Reshaping a minibinder for amidophosphoribosyltransferase

Our target is a bacterial amidophosphoribosyltransferase, with this sequence: MLAEIKGLNEECGIFGVWNHPAAANITYYGLHSLQHRGQEGAGIVSTDGAVLRGHRNLGLLADVFKHGELDGLKGTGAIGHVRYATAAGKV

We start from this 82-residue minibinder: QRYGLPADYENFPSPRAGVRFVLMSLRLLRYLFPDEEVDVDERDYEYEVRDGKVFVRSKDGSVEAVVERVSDNPLIVIIRLN

A model of the two together, with the target as the first chain:
């Protein structure tokens, strides 16, 4: 029952990329393929193995990253996610 | 290390690698959403490998995830939280 409800209202998709100099960009692209129309938030964190850099906000993936924020997410590893309203609560 | 690949990622799909990908993702989700309460202790999770995927569940039932390695080079992993 809960799985059927969650299937209709998927709460989170996570995409991770490692061993690539454009890890954050590939993560963004992958999240786009996971995105649903009801999505209310997105974020990406990148790392060089020691330091995290992140960007997140409310809104659709493209709106969250529309001002070139991906350029600041350096590193060969990245993880990102997309969220729906019932899961996020806050940004 | 802290924010790098799980130690046994080369053996994916393996039960341990799948759990470690989930835990690393939850740690990074806490960085993005610090008010989220997530358990990052490996001992609180169980797993099953099925159809080339790792199904991960916390023992208290609060987390269910499916981990799939969809590319080897670059390494790309998808995690779907239920």
């Amino acid at each position: 029952m809960l799985a059927e409800i969650k299937g209709l209202n998927e709460e989170c998709g996570i995409f991770g990329v490692w061993n690539h100099p454009a890890a954050a960009n590939i993560t963004y692209y992958g999240l786009h393929s996971l995105q649903h129309r009801g999505q209310e938030g997105a974020g990406i964190v990148s790392t060089d193995g020691a330091v995290l850099r992140g960007h997140r906000n409310l809104g659709l993936l493209a709106d969250v990253f529309k001002h070139g924020e991906l350029d600041g997410l350096k590193g060969t590893g990245a993880i990102g996610h997309v969220r729906y309203a019932t899961a996020a609560g806050k940004v | 290390q802290r924010y790098g690949l799980p130690a046994d990622y080369e053996n994916f799909p393996s039960p341990r690698a799948g759990v470690r990908f989930v835990l690393m993702s939850l740690r990074l989700l806490r960085y993005l959403f610090p008010d989220e309460e997530v358990d990052v202790d490996e001992r609180d999770y169980e797993y099953e490998v099925r159809d080339g995927k790792v199904f991960v569940r916390s023992k208290d039932g609060s987390v269910e995830a499916v981990v799939e390695r969809v590319s080897d080079n670059p390494l790309i992993v998808i995690i779907r939280l239920n």

Every structure and binding outcome here is a computer prediction, not a measurement.

We begin with Y3R. Binder Y3 sits in a loop and rests against target A50 and L52. The variant is inferior by the score, so the starting design remains the current lead. There is no reliable pose to inspect, but a flexible, charged arginine is plausibly a poor substitute for a ring on this nonpolar patch.

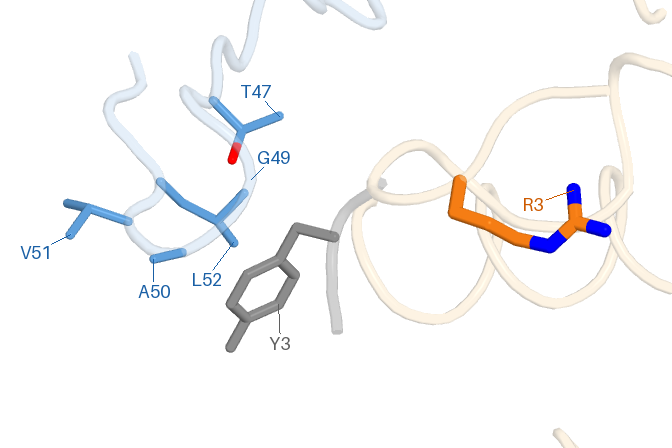
Y3R near target T47, G49, A50 and L52, with the old side chain gray, the new one orange and the target's residues blue. Here and below, any dashes link polar atoms that lie close in one sampled model; only those that persist from model to model count as bonds in the text.

Round two is F55Y/V77E. Binder F55, on the second strand, has no lasting target contact. V77, on the fourth, pairs its backbone with target G16 and leans on target W18. By the score this pair is far superior, and it becomes the current lead. E77 keeps the pairing, packs against G16 and hydrogen-bonds to W18. Binder S25 also bonds to W18, binder Y3 gains a backbone bond to target G49, and binder Y9 reaches target N19. The added bonds may help, though we cannot divide the credit between the swaps.

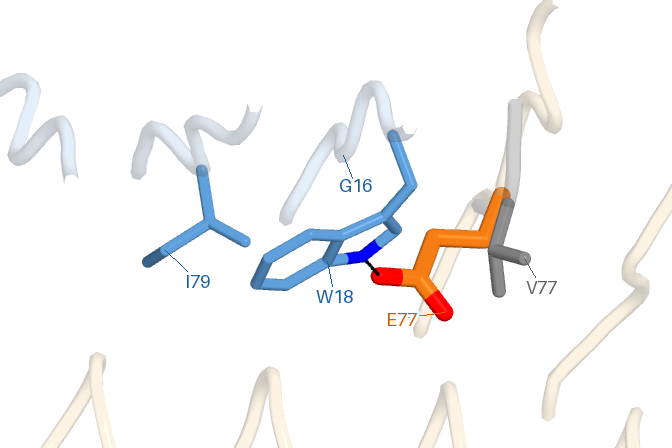
V77E beside target G16, W18 and I79.

Next comes M24A/E77V, at two binder residues that touch target W18: M24 from the helix, and E77 through its hydrogen bond. The result is far inferior by the score. A24 loses steady contact, V77 packs against W18 again, and the binder shifts, giving up its S25 bond and its L5 and Y9 contacts with target N19. Changing two neighbours of the tryptophan at once probably unsettles the fit.

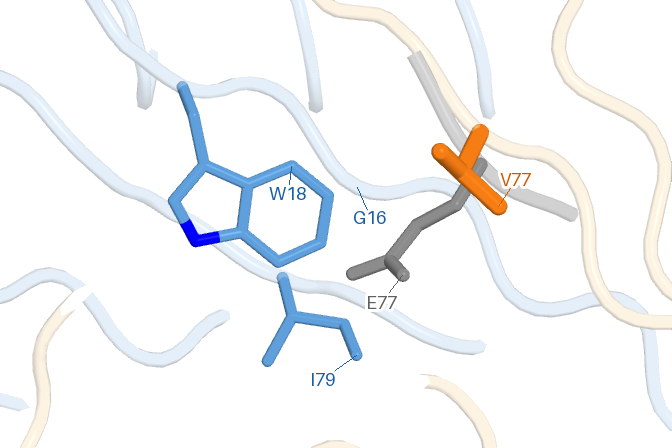
E77V with target G16, W18 and I79.

In round four we have L28Y/E36W. From the binder's helix, L28 nestles among target W18, V45, L52 and I79, while loop residue E36 forms a salt bridge with target R83. This design proves far inferior by the score and cannot be placed with confidence. Tyrosine may crowd the hydrophobic pocket, and tryptophan cannot replace the charge, so either could be responsible.

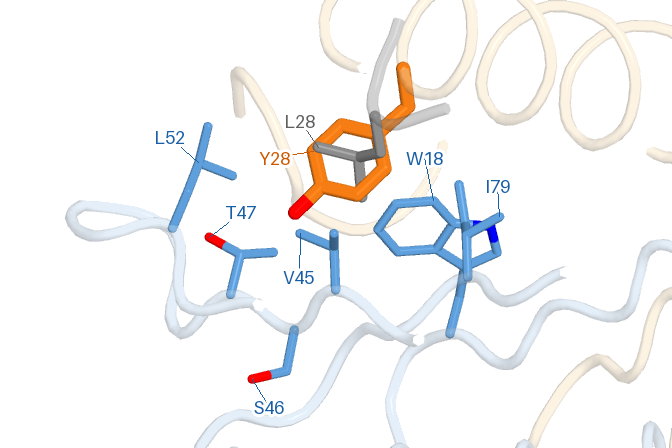
L28Y among target W18, V45, L52 and I79.

Round five tries Y3V/V56F. Binder Y3 now lies across target T47, G49, A50 and L52, while V56, on the second strand, has no steady partner on the target. By the score, the variant is far inferior to the current lead. No dependable pose emerges. Valine may cover too little of the patch, or the larger phenylalanine may disturb the binder's own fold.

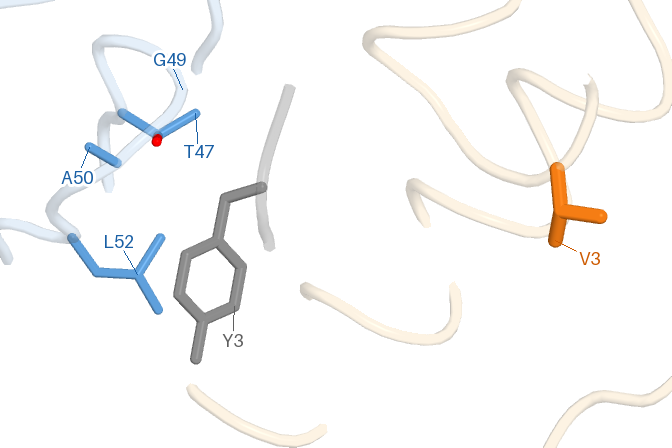
Y3V beside target T47, G49, A50 and L52.

Now consider E77V/I78D. Binder E77 bonds to target G16 and W18, and its strand neighbour I78 touches target I5, L8 and F15. The pair comes out far inferior by the score, and its placement is uncertain. A reasonable suspect is the aspartate, whose short side chain would hold a charge close to those greasy residues, but it is not tested alone.

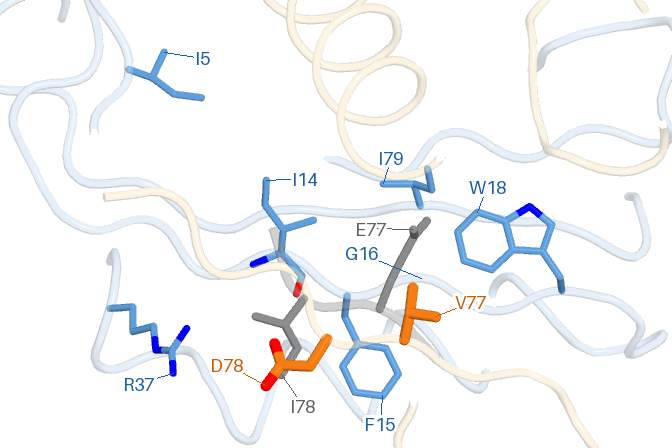
E77V/I78D with target I5, F15, G16 and W18.

Round seven stays on that strand with L75W/R80Y. Binder L75 pairs its backbone with target W18, and R80 rests against target L8. This one is inferior by the score. W75 preserves the pairing, and Y80 meets target R37 instead. Farther away, binder Q1 loses target G49, and Y3 loses both target T47 and its bond to G49. The two aromatic side chains may nudge the binder enough to loosen its opening loop.

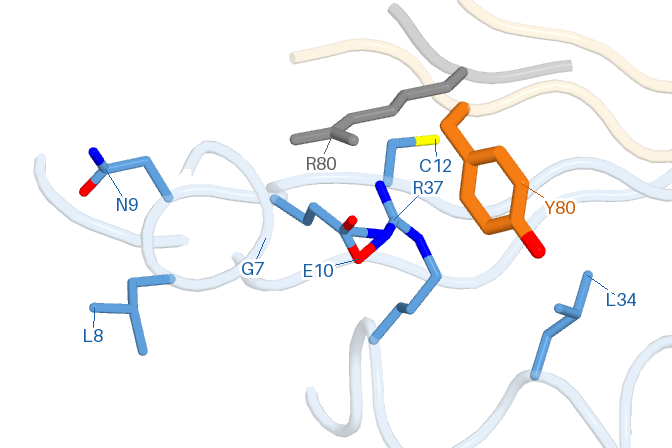
R80Y near target L8, C12 and R37.

That brings us to F21L/I78R. Binder F21, in the helix, lies against target W18, and I78 still touches target I5, L8 and F15. The variant is superior by the score, and both swaps join the current lead. L21 keeps W18, R78 keeps only F15, and binder Y9 leaves target N19. These contacts do not explain the gain. Arginine may at least be tolerable because, unlike aspartate, it can lay a long carbon stem on F15 and hold its charge away.

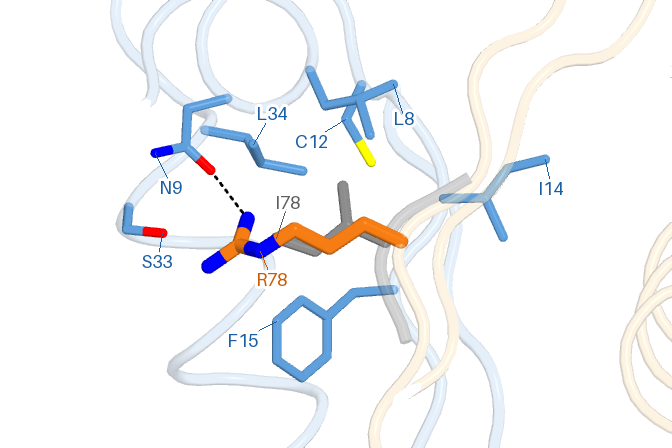
I78R near target L8, N9, C12 and F15.

Round nine is a single swap, P74I, near the start of the binder's fourth strand, where proline touches target H20. By the score, isoleucine is superior, so we carry it forward. I74 still touches H20, while binder E36 gains a hydrogen bond to target H81 and binder M24 leaves target W18. Isoleucine suits an extended backbone better than proline does, so a better-formed strand is a likely reason.

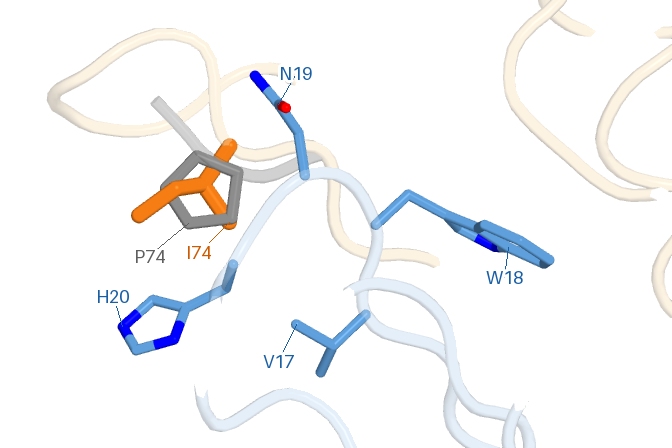
P74I beside target V17, W18, N19 and H20.

Next we try Y3D/R80M. Binder Y3 covers target T47, G49, A50 and L52, and R80 now lies against target E11 and C12, forming a salt bridge with E11. The design is inferior by the score. D3 trades the whole patch for a hydrogen bond to target T76, M80 only grazes C12, and binder L28 loses target V45. Lost packing and lost charge pairing could both contribute.

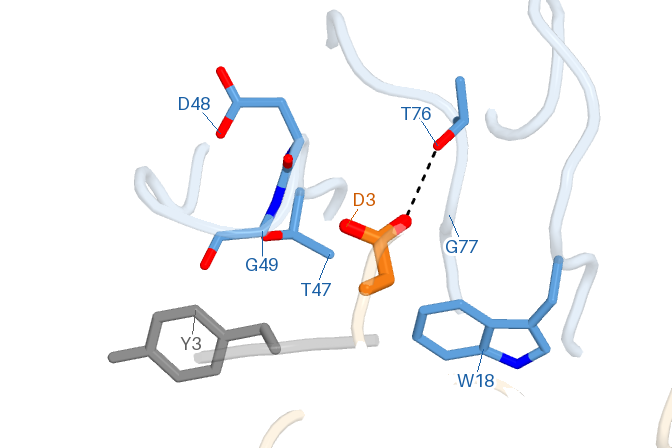
Y3D near target T47, G49 and T76.

Round eleven is Y3W/Y31E. Binder Y3 holds that same patch, and Y31, in the helix, touches target V45 and L52. The score is essentially unchanged, and we keep the current lead. W3 reproduces the tyrosine's contacts, including the backbone bond to target G49, which suggests that a broad ring is what suits this spot. E31 retains only L52, a loss perhaps offset by new contacts such as binder L32 against target G54.

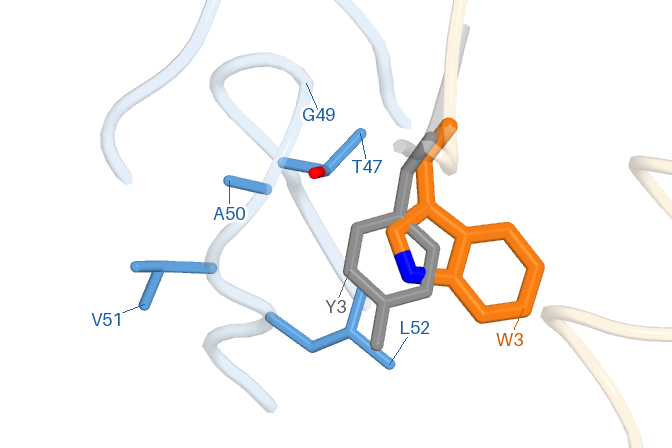
Y3W with target T47, G49, A50 and L52.

With I76V/E77V we return to the strand, where binder I76 touches target F15 and E77 bonds to target G16 and W18. By the score it is roughly a tie, and neither swap is kept. V76 still reaches F15, and V77 holds the backbone bond to G16. Binder D35 and E36 lose their links to target R83 and H81, respectively. Binder M24 and S25 return to W18, however, and may compensate for the missing glutamate.

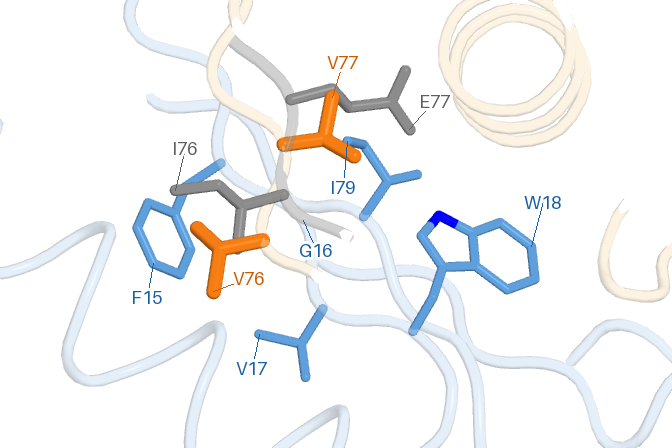
I76V/E77V along target F15, G16, V17 and W18.

Round thirteen, R43S/E77V, removes the same bond to target W18 and changes binder R43, a loop residue without steady target contact. The variant is about level by the score, so the current lead stands. S43 finds no lasting partner, V77 stays paired with target G16, and binder M24, S25 and L75 gain contacts with W18. In this background, at least, the glutamate appears dispensable.

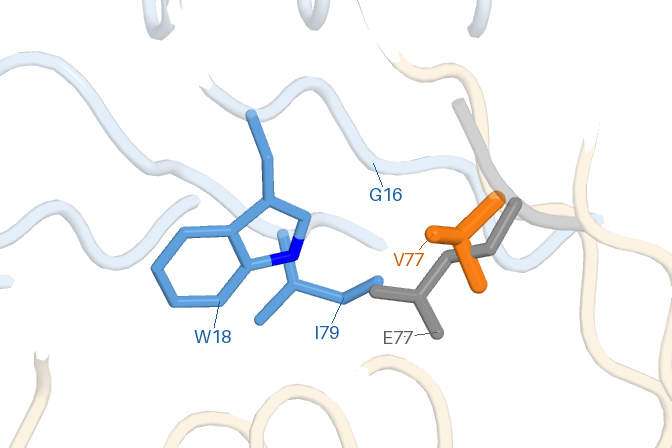
E77V next to target G16, W18 and I79.

Now take L28P/N73Y. Binder L28 sits among target W18, V45, L52 and I79, and N73, on the fourth strand, has a backbone hydrogen bond with target N19. The outcome is far inferior by the score. P28 merely brushes V45 and L52, Y73 exchanges its bond for contact with target H20, and binder D35, E36 and R78 each lose an interaction. Proline probably both underfills the pocket and distorts the helix, although the other swap may share the blame.

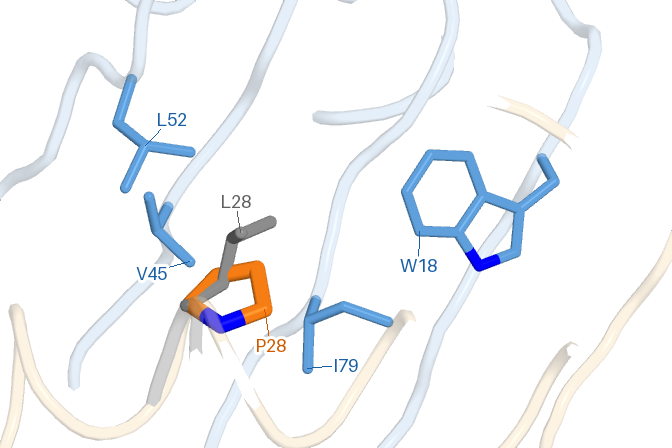
L28P among target W18, V45, L52 and I79.

Round fifteen is L5S/R78Q. Binder L5, in the opening loop, touches target W18 and N19, and R78 lies on target F15. By the score, this variant is inferior. Q78 keeps F15 and adds target N9 and C12, but S5 makes no steady contact, and binder L28 slips off target V45. Losing leucine's hydrophobic cover over W18 seems the likelier cause, though the pair cannot prove it.

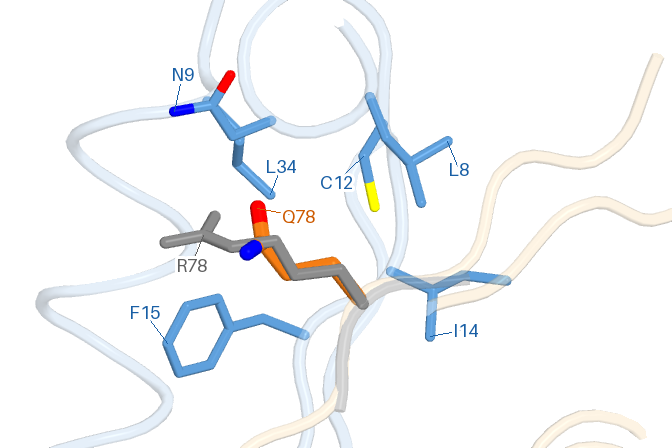
R78Q near target N9, C12 and F15.

Then comes I74L/L81I, at opposite ends of the binder's fourth strand, where I74 touches target H20 and L81 touches target I14. The exchange is inferior by the score. Both positions keep their partners, yet binder L29 loses target H81 and binder F33 loses target G43 and R83, while a few contacts appear around target W18 and I79. Different side-chain branching may subtly change how the helix and its following loop sit.

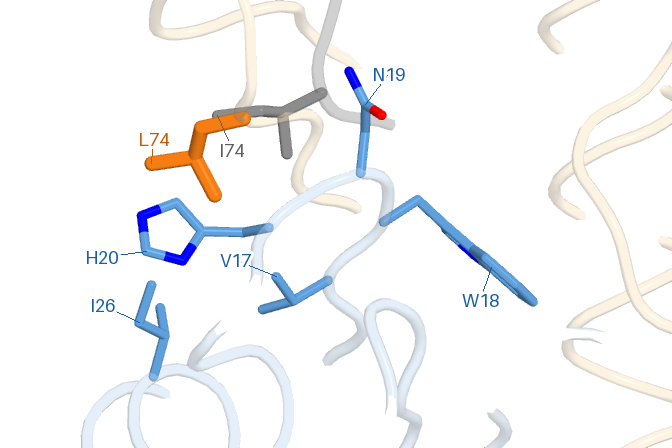
I74L beside target V17, N19, H20 and I26.

Round seventeen tries N73R/I76V. Binder N73 has its backbone bond with target N19, and I76 rests on target F15. The score hardly moves, and the current lead stays. Both contacts survive, and binder R78 gains packing and a hydrogen bond with target N9. Arginine presumably leaves the local backbone in place, and valine again seems large enough for F15.

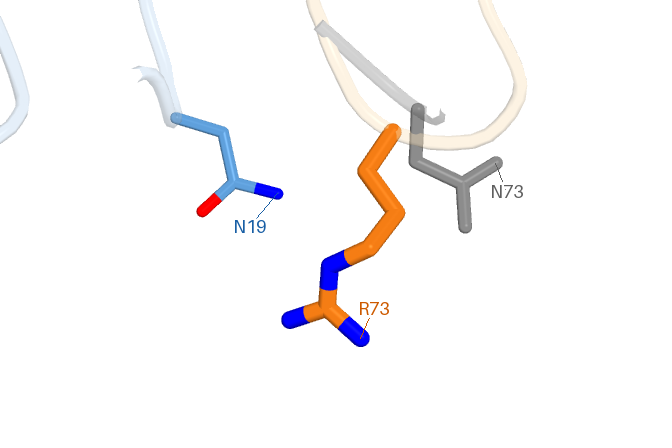
N73R beside target N19.

The best design overall is therefore the one from round nine, carrying F21L/F55Y/P74I/V77E/I78R. It is far superior to the start by the score, and its interface is predicted with confidence. Here is its sequence: QRYGLPADYENFPSPRAGVRLVLMSLRLLRYLFPDEEVDVDERDYEYEVRDGKVYVRSKDGSVEAVVERVSDNILIERIRLN

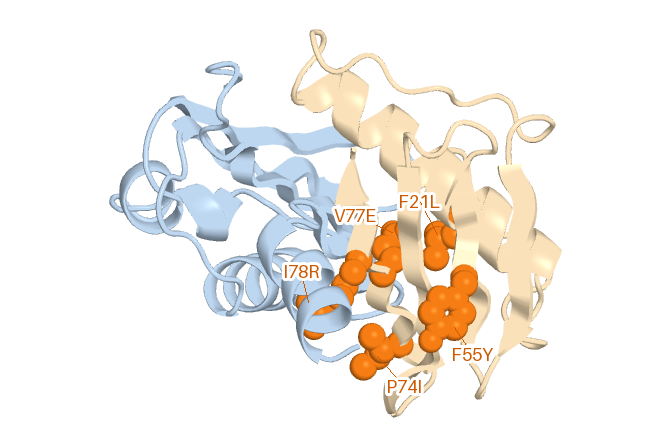
The final complex, with the target pale blue, the binder pale orange and the side chains that differ from the start as orange spheres.

So what does this target want? Most swaps come in pairs, so the lessons for single positions are inferences. The predictions favor a binder strand whose positions 75, 77 and 79 pair backbones with target W18, G16 and I14. Along that strand, they prefer isoleucine to proline at 74, accept isoleucine or valine at 76 and, in the later design, accept glutamate or valine at 77. They also favor a side chain at 78 with enough hydrocarbon to cover target F15, arginine at 80 facing target E11, and leucine at 81.

Beside the strand, the predictions favor hydrophobic cover: binder L5 and L21 on target W18, binder L28 between W18 and target V45, L52 and I79, and a large aromatic at binder position 3. Binder L29, L32 and F33 extend that surface, and the acidic D35 and E36 meet target R83, though these positions are little tested or untested. What the predictions suggest avoiding is a small or charged residue at binder position 3, serine at 5, proline or a bulky ring at 28, and aspartate at 78.